Side-chain swaps in an antibody Fv modelled against a DUF5666 protein

The target is a DUF5666 domain-containing protein from a Deltaproteobacteria bacterium: MNLKRTIGTALLALTLVPAYVAAAEDMELKATVVSKGEKEIKVKTKDDEKTILVGSKTKGLENAKEGSKVTIKYTEKEGQLRATEINPR

The starting binder is an antibody Fv: VH: EVQLQQSGPELVKPGASVKMSCKASGYTFTDSVMHWVKQKPGQGLEWIGYIVPSIDYTKYNEKFKGKATLTSDKSSSTAYMELSSLTSEDSAVYYCARLGDDYYWGQGTLVTVSA VL: DIVMTQSPATLSVTPGDRVSLSCRASQSIYSQLHWYRQKSHESPRLLIKYASTLESGIPSRFSGSGSGSDFTLSINSVEPEDVGVYYCQNALTYPYTFGSGTKLEIK

Modelled complex:
Amino acid sequence: MNLKRTIGTALLALTLVPAYVAAAEDMELKATVVSKGEKEIKVKTKDDEKTILVGSKTKGLENAKEGSKVTIKYTEKEGQLRATEINPR
Amino acid sequence: EVQLQQSGPELVKPGASVKMSCKASGYTFTDSVMHWVKQKPGQGLEWIGYIVPSIDYTKYNEKFKGKATLTSDKSSSTAYMELSSLTSEDSAVYYCARLGDDYYWGQGTLVTVSA
Amino acid sequence: DIVMTQSPATLSVTPGDRVSLSCRASQSIYSQLHWYRQKSHESPRLLIKYASTLESGIPSRFSGSGSGSDFTLSINSVEPEDVGVYYCQNALTYPYTFGSGTKLEIK
Repeated sequence: MNLKRTIGTALLALTLVPAYVAAAEDMELKATVVSKGEKEIKVKTKDDEKTILVGSKTKGLENAKEGSKVTIKYTEKEGQLRATEINPR
Repeated sequence: EVQLQQSGPELVKPGASVKMSCKASGYTFTDSVMHWVKQKPGQGLEWIGYIVPSIDYTKYNEKFKGKATLTSDKSSSTAYMELSSLTSEDSAVYYCARLGDDYYWGQGTLVTVSA
Repeated sequence: DIVMTQSPATLSVTPGDRVSLSCRASQSIYSQLHWYRQKSHESPRLLIKYASTLESGIPSRFSGSGSGSDFTLSINSVEPEDVGVYYCQNALTYPYTFGSGTKLEIK
């Protein structure tokens, strides 16, 4: 099963043998939310700003309030960061 | 109830500086981003920049770099903007505002630059 | 910078008219667009967020549509209290630029 996502498009993929999606190891970052859009958030990390995609599958999206400090678990696909979980810190 | 209470009008001379305030109440000041917006008389809105009080992080419209300086004081829940080297082009109403998650505008601070 | 172009500059209408205000972005901003109304001597007030989401407390006669670079604010039956200047705003990225405004008047 292949999950593909592009800006404005959700894409996202079964087999006779269970396809173990090699667990895309969730990466983690600490940041402060600086803006919140409909399908993305912009965050300030220690060193830079990042744009991170969000959606209905993002656990804890309600914790991403502008100005709040968060820990974000995310994956990277095709140069895009996608939040899987957002927790207060 | 959320309120953004801005400081009173300023009449200043060219070349001077002015520092205005925006006192926030009714929400957690450090869980927000404060924007600043300029409006010249009879004209539209210009985005100046924002400050993130929890980390003292600022972002400016390039047009206002060197003109505007944004600061905040977490202990008093107050955001500040200082305008330097004032000219007649700086005569405007200046708003502080929350422009995400929640949307609230201060009442504005009128700055008049007159020789 | 993303330039927001609003048209018309002024719109004179009769109460009860259906009106549409146009906002065009110089590049795609997806649905990251907000609409505000500023009444005379007041601060702006949010009407529509993310192109089409009506803000709580705003009458249902207001609606927004569009995505990408072309956006429309509609008022399906204008009331006298709707006079003011309407601004669209790029909410995608800084600078979070505003359009030049559309002044709505009752003739």

The site is a charge-rich surface of strands (T32 to K36, E40, K42, K44, E49, G67, K69) and loops (G37 to K39, K65, E66). Target residues carry no prefix, while H: and L: mark the binder's heavy and light chains, each numbered sequentially. Nothing is measured in the lab: the structures are predicted, and each effect is judged by a computed interface score. Each round modifies the best design so far, called the template.

Round 1 swaps S to Y at position H:54 and Y to M at position L:30. H:S54, in CDR-H2, hydrogen-bonds to the G67 backbone, while L:Y30, in CDR-L1, has no lasting contact. The pair is expected to reduce affinity sharply. No reliable complex emerges; a bulky ring may not fit the serine's place, but neither swap is isolated.

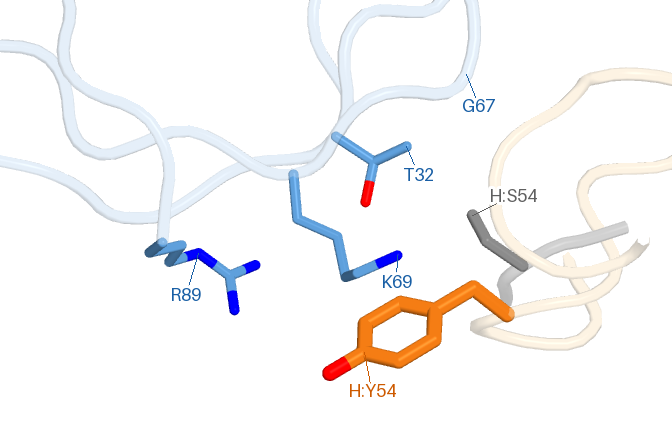
S to Y at H:54 near T32, G67 and K69, with the old side chain gray, the new one orange and target residues blue. These views use one predicted model apiece and draw its polar contacts as dashes; some don't hold up in repeat predictions, and the text doesn't count them.

Round 2 combines S to E at position H:54 with Y to Q at position L:50. Besides the serine's bond to G67, this involves a CDR-L2 tyrosine that hydrogen-bonds to the K36 backbone and rests on G37 and E38. The predicted effect is strongly negative. The model cannot place the variant with confidence, and either swap could be responsible.

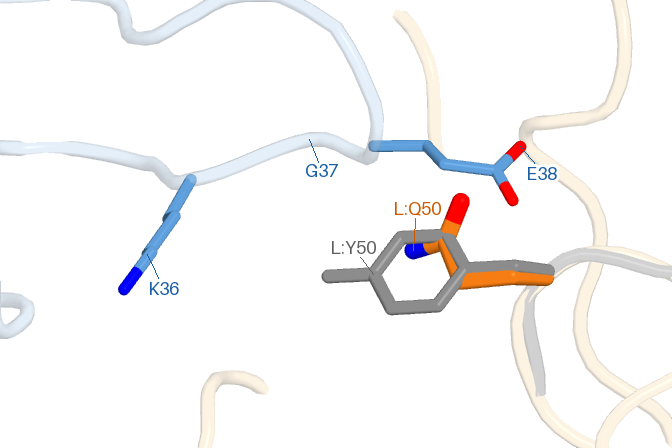
Y to Q at L:50, overlaid on the earlier pose beside K36, G37 and E38.

Round 3 changes D to N at position H:101 in CDR-H3. The aspartate lies against E66 and hydrogen-bonds to its backbone, despite their like charges. The score is essentially unchanged, and the aspartate stays. Asparagine only grazes K36 and E66, so relief from repulsion may be offset by lost contact.

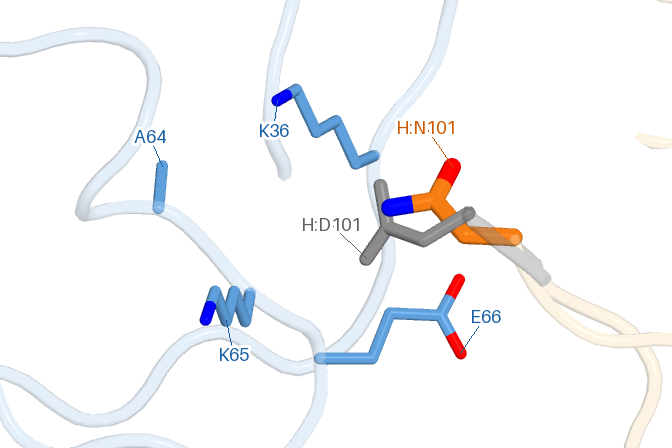
D to N at H:101, with K36, K65 and E66.

Round 4 tests K to R at position H:59, a CDR-H2 lysine that forms a salt bridge with E49. The variant is far inferior by the score and has no dependable binding mode. Since the charge is preserved, the size or geometry of arginine's broader tip is the likely problem.

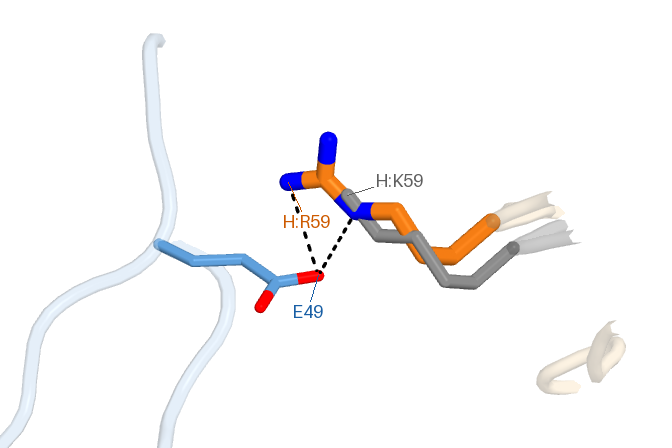
K to R at H:59, with E49.

Round 5 swaps I to Y at position H:55, where isoleucine packs against T32 and K44. The predicted effect is large and negative. The pose becomes uncertain, perhaps because a long, flat ring cannot stand in for a compact aliphatic side chain.

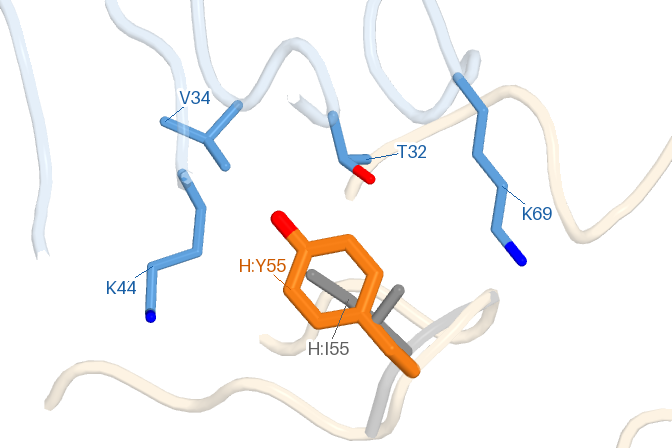
Y in place of I at H:55, overlaid on the earlier pose near T32, V34 and K44.

Round 6 makes the single swap Y to I at position L:50, the residue that meets K36, G37 and E38. This is expected to reduce affinity greatly, and no trustworthy pose results. Both isoleucine and the earlier glutamine lack the ring and its hydroxyl, suggesting that this stretch suits a flat side chain able to bond to backbone.

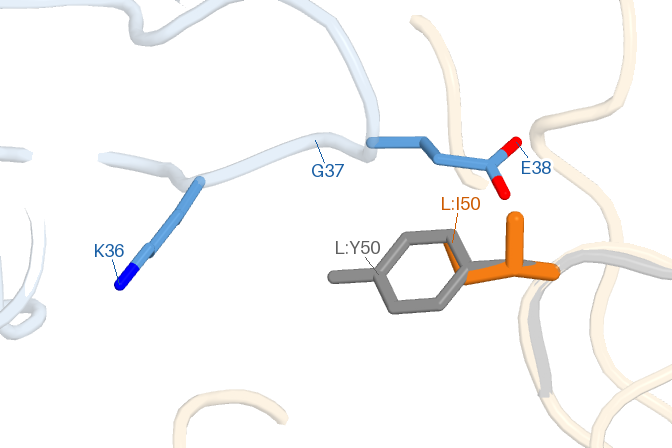
Y to I at L:50, superimposed on the earlier pose with K36, G37 and E38.

Round 7 pairs K to N at position H:59 with Y to S at position L:94 in CDR-L3. The lysine is bridged to E49, which the tyrosine only brushes. By the score, the pair is much inferior, and its placement is unreliable. Losing the salt bridge is a plausible cause, though the serine may contribute.

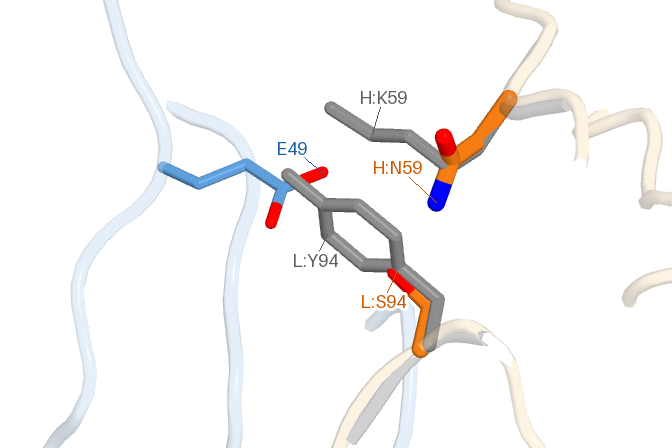
Y to S at L:94 and K to N at H:59, overlaid on the earlier pose near E49.

Round 8 changes Y to F at position L:30, which has no persistent target contact. The predicted effect is negative, and the complex is no longer modelled with confidence. The contacts do not explain why this hydroxyl should matter.

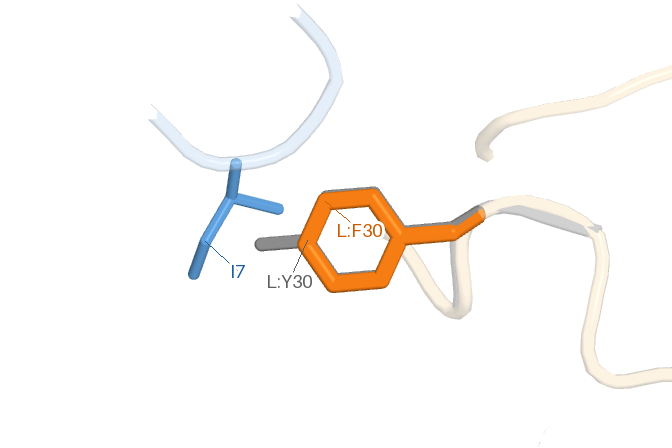
Y to F at L:30, superimposed on the earlier pose, with I7 drawn.

Round 9 swaps L to K at position L:92, a CDR-L3 residue with a backbone hydrogen bond to K42. The swap is expected to enhance affinity greatly, and the variant becomes the template. Lysine keeps that bond and adds a salt bridge with E40, the likely source of the gain. L:Y94 now packs on K42 and E49 and hydrogen-bonds to E49. Meanwhile, the H:S32 bond to E66, the H:S54 bond to G67 and the packing of H:Y57 on E49 disappear, so these seem dispensable.

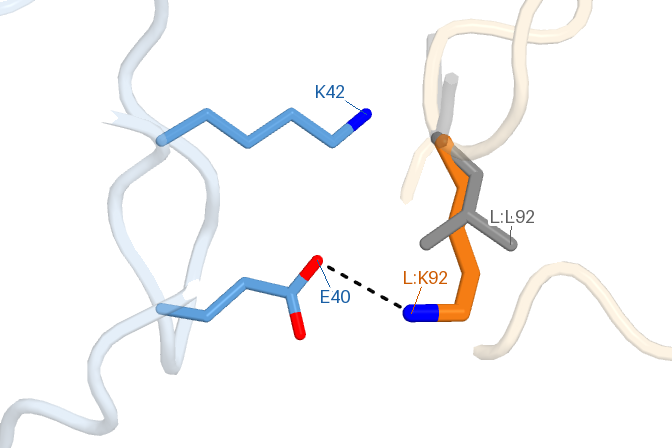
L to K at L:92, with E40 and K42.

Round 10 tests Y to F at position H:57. This CDR-H2 tyrosine lies on V34 and K44 and hydrogen-bonds to E49. The variant is inferior by the score. Phenylalanine packs on K44 and E49 but cannot make the bond, while L:Y94 loses E49 and L:Y96 loses a hydrogen bond to K42. The hydroxyl may help hold this region in register.

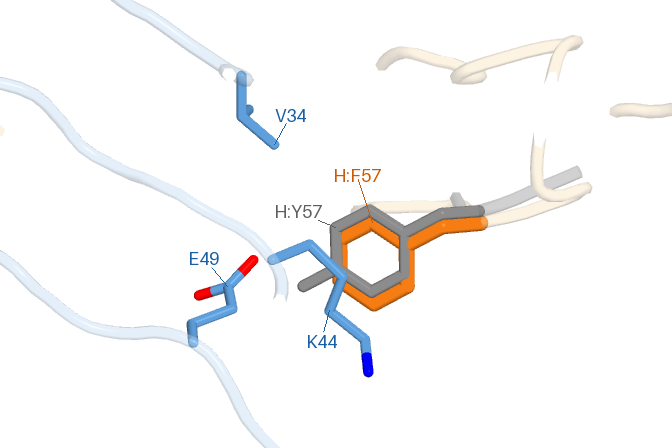
Y to F at H:57, with V34, K44 and E49.

Round 11 swaps Y to Q at position H:57, again replacing the residue that spans V34, K44 and E49. The predicted effect is strongly negative, with no well-defined pose. A flexible amide apparently cannot match the tyrosine's combination of reach, flat surface and hydrogen bonding.

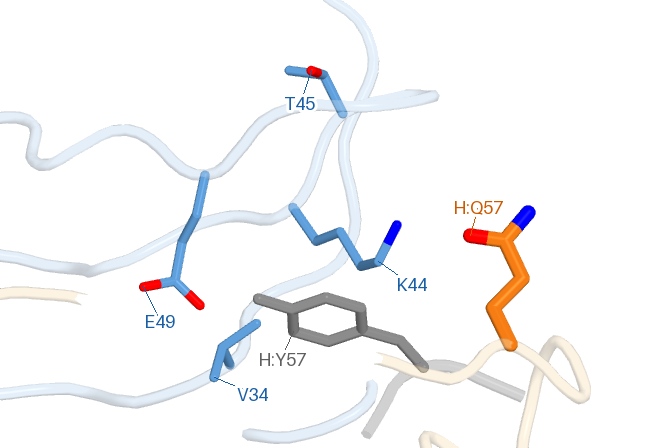
Y to Q at H:57, near V34, K44 and E49.

Round 12 changes T to D at position H:28, a CDR-H1 residue without regular target contact. The predicted effect is neutral, so the template is retained. The aspartate also fails to engage the target. Elsewhere, H:D31 picks up S68 and L:Y96 loses its bond to K42.

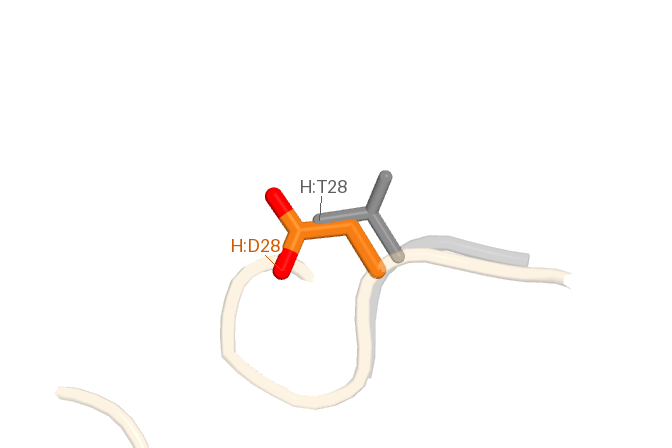
T to D at H:28, with no target residue close enough to draw.

Round 13 swaps Y to P at both position L:94 and position L:96. L:Y94 contacts K42 and E49, and L:Y96 hydrogen-bonds to K42. Together the swaps are expected to reduce affinity. L:P94 sits on S35, L:P96 makes no stable contact, and H:V52 and H:Y57 leave V34. Lost aromatic surface or a constrained CDR-L3 backbone could account for the result.

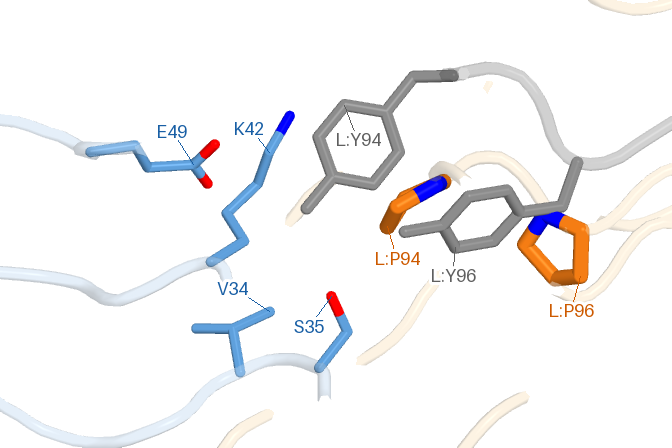
Y to P at L:94 and L:96, with V34, S35, K42 and E49.

Round 14 combines Y to D at position H:57 with Y to K at position L:96, replacing tyrosines that bond to E49 and K42, respectively. The predicted effect is negative. Salt bridges do form, from H:D57 to K44 and from L:K96 to E66, but H:V33 and H:V52 come off V34 and H:Y50 loses its bond to E49. Exposed charge pairs may not repay the lost packing and hydrogen bonds.

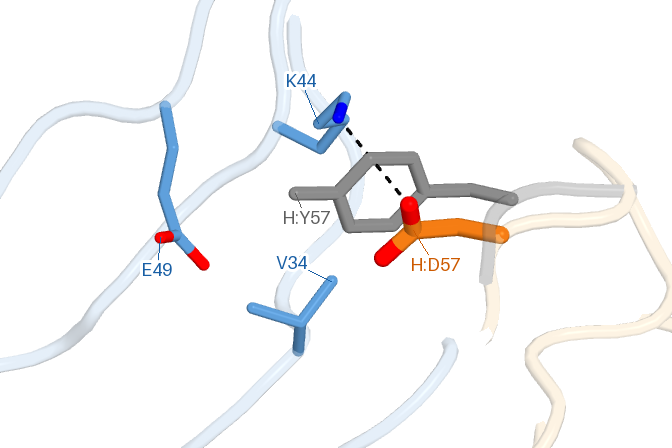
Y to D at H:57, among V34, K44 and E49.

Round 15 makes the swaps S to N at position L:31 and Y to N at position L:96. The serine is in marginal contact with E38, and the tyrosine bonds to K42. The score rates this variant inferior. L:N31 packs on and hydrogen-bonds to E38, but L:N96 has no consistent partner and L:Y94 loses E49. Removing L:Y96 is common to this round and the previous two, which implicates it without isolating it.

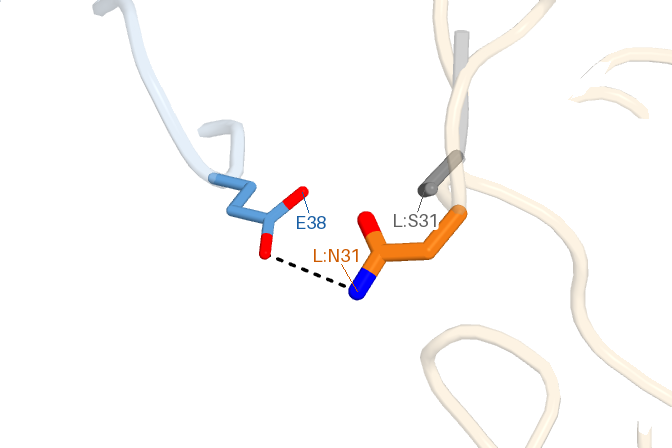
S to N at L:31, with E38.

Round 16 tests Y to F at position L:94, which packs on K42 and E49 and hydrogen-bonds to the latter. The variant is superior by the score and is adopted as the template. The ring now lies on V34, S35 and K42, while H:V52 and H:Y57 give up packing on V34 and H:Y50 loses its bond to E49. L:Y30 gains K39, and L:S31 a backbone bond to E38. Without its hydroxyl, the ring probably settles more readily against nonpolar V34.

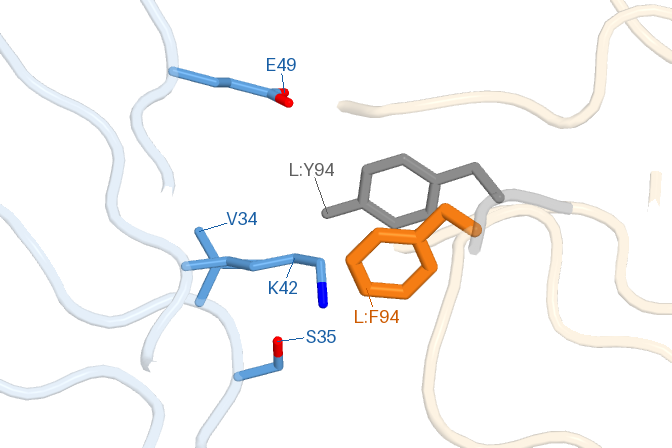
Y to F at L:94, with V34, S35, K42 and E49.

Round 17 pairs V to L at position H:52 with Q to D at position L:32. The valine only skims T32 and V34, while the glutamine packs on G37 and E38 and bonds to the E38 backbone. The pair is expected to enhance affinity, and both swaps enter the template. H:L52 takes over packing on T32 from H:I55. L:D32 keeps the glutamine's contacts despite the like charge of E38, and L:S31 gains a further bond to E38. A closer fit at either location could explain the gain.

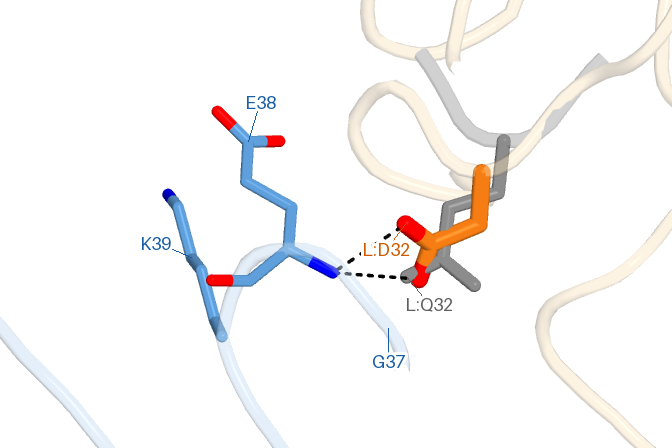
Q to D at L:32, with G37, E38 and K39.

Round 18 swaps I to T at position H:55, which now packs on K44. The predicted effect is sharply negative, and the model finds no convincing pose. With both a smaller polar residue and the larger tyrosine scoring poorly, the position appears to need a nonpolar side chain of about isoleucine's size.

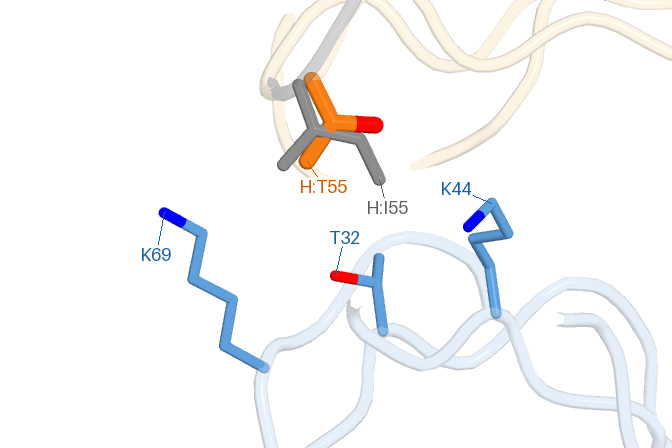
I to T at H:55, overlaid on the earlier pose near T32, K44 and K69.

The best design is that of round 17, carrying H:L52, L:D32, L:K92 and L:F94. It is far superior to the start by the score, and its interface is predicted with confidence.

Its sequence is: VH: EVQLQQSGPELVKPGASVKMSCKASGYTFTDSVMHWVKQKPGQGLEWIGYILPSIDYTKYNEKFKGKATLTSDKSSSTAYMELSSLTSEDSAVYYCARLGDDYYWGQGTLVTVSA VL: DIVMTQSPATLSVTPGDRVSLSCRASQSIYSDLHWYRQKSHESPRLLIKYASTLESGIPSRFSGSGSGSDFTLSINSVEPEDVGVYYCQNAKTFPYTFGSGTKLEIK

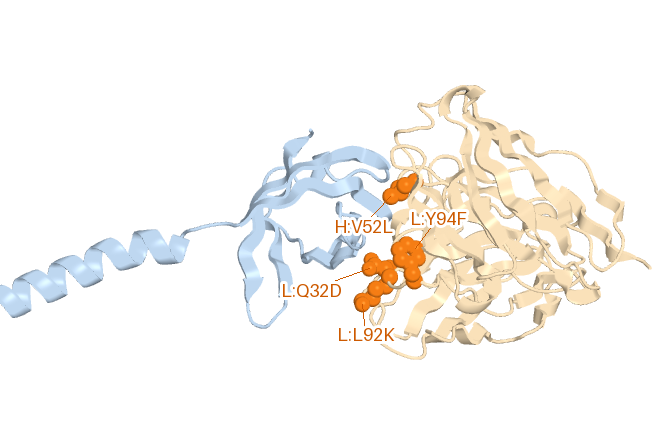
The final complex, with the target pale blue, the binder pale orange and side chains that differ from the start as orange spheres.

The predictions favor a binder that meets this target's acidic residues with lysines, L:K92 at E40 and H:K59 at E49, and covers the strands with well-fitted side chains. These are isoleucine at H:55 against K44, phenylalanine at L:94 over V34 and K42, and tyrosine at H:57, whose hydroxyl reaches E49. Along K36 to K39, they favor tyrosines at L:50 and L:30. H:L52 and L:D32 are supported only as a pair, and the case for keeping H:S54 and L:Y96 rests on combined swaps. H:28 and H:101 each tolerate the one swap tried. The predictions argue against arginine at H:59, resizing H:55, and trading the tyrosines at H:57 and L:50 for smaller residues, even where a swap adds a salt bridge.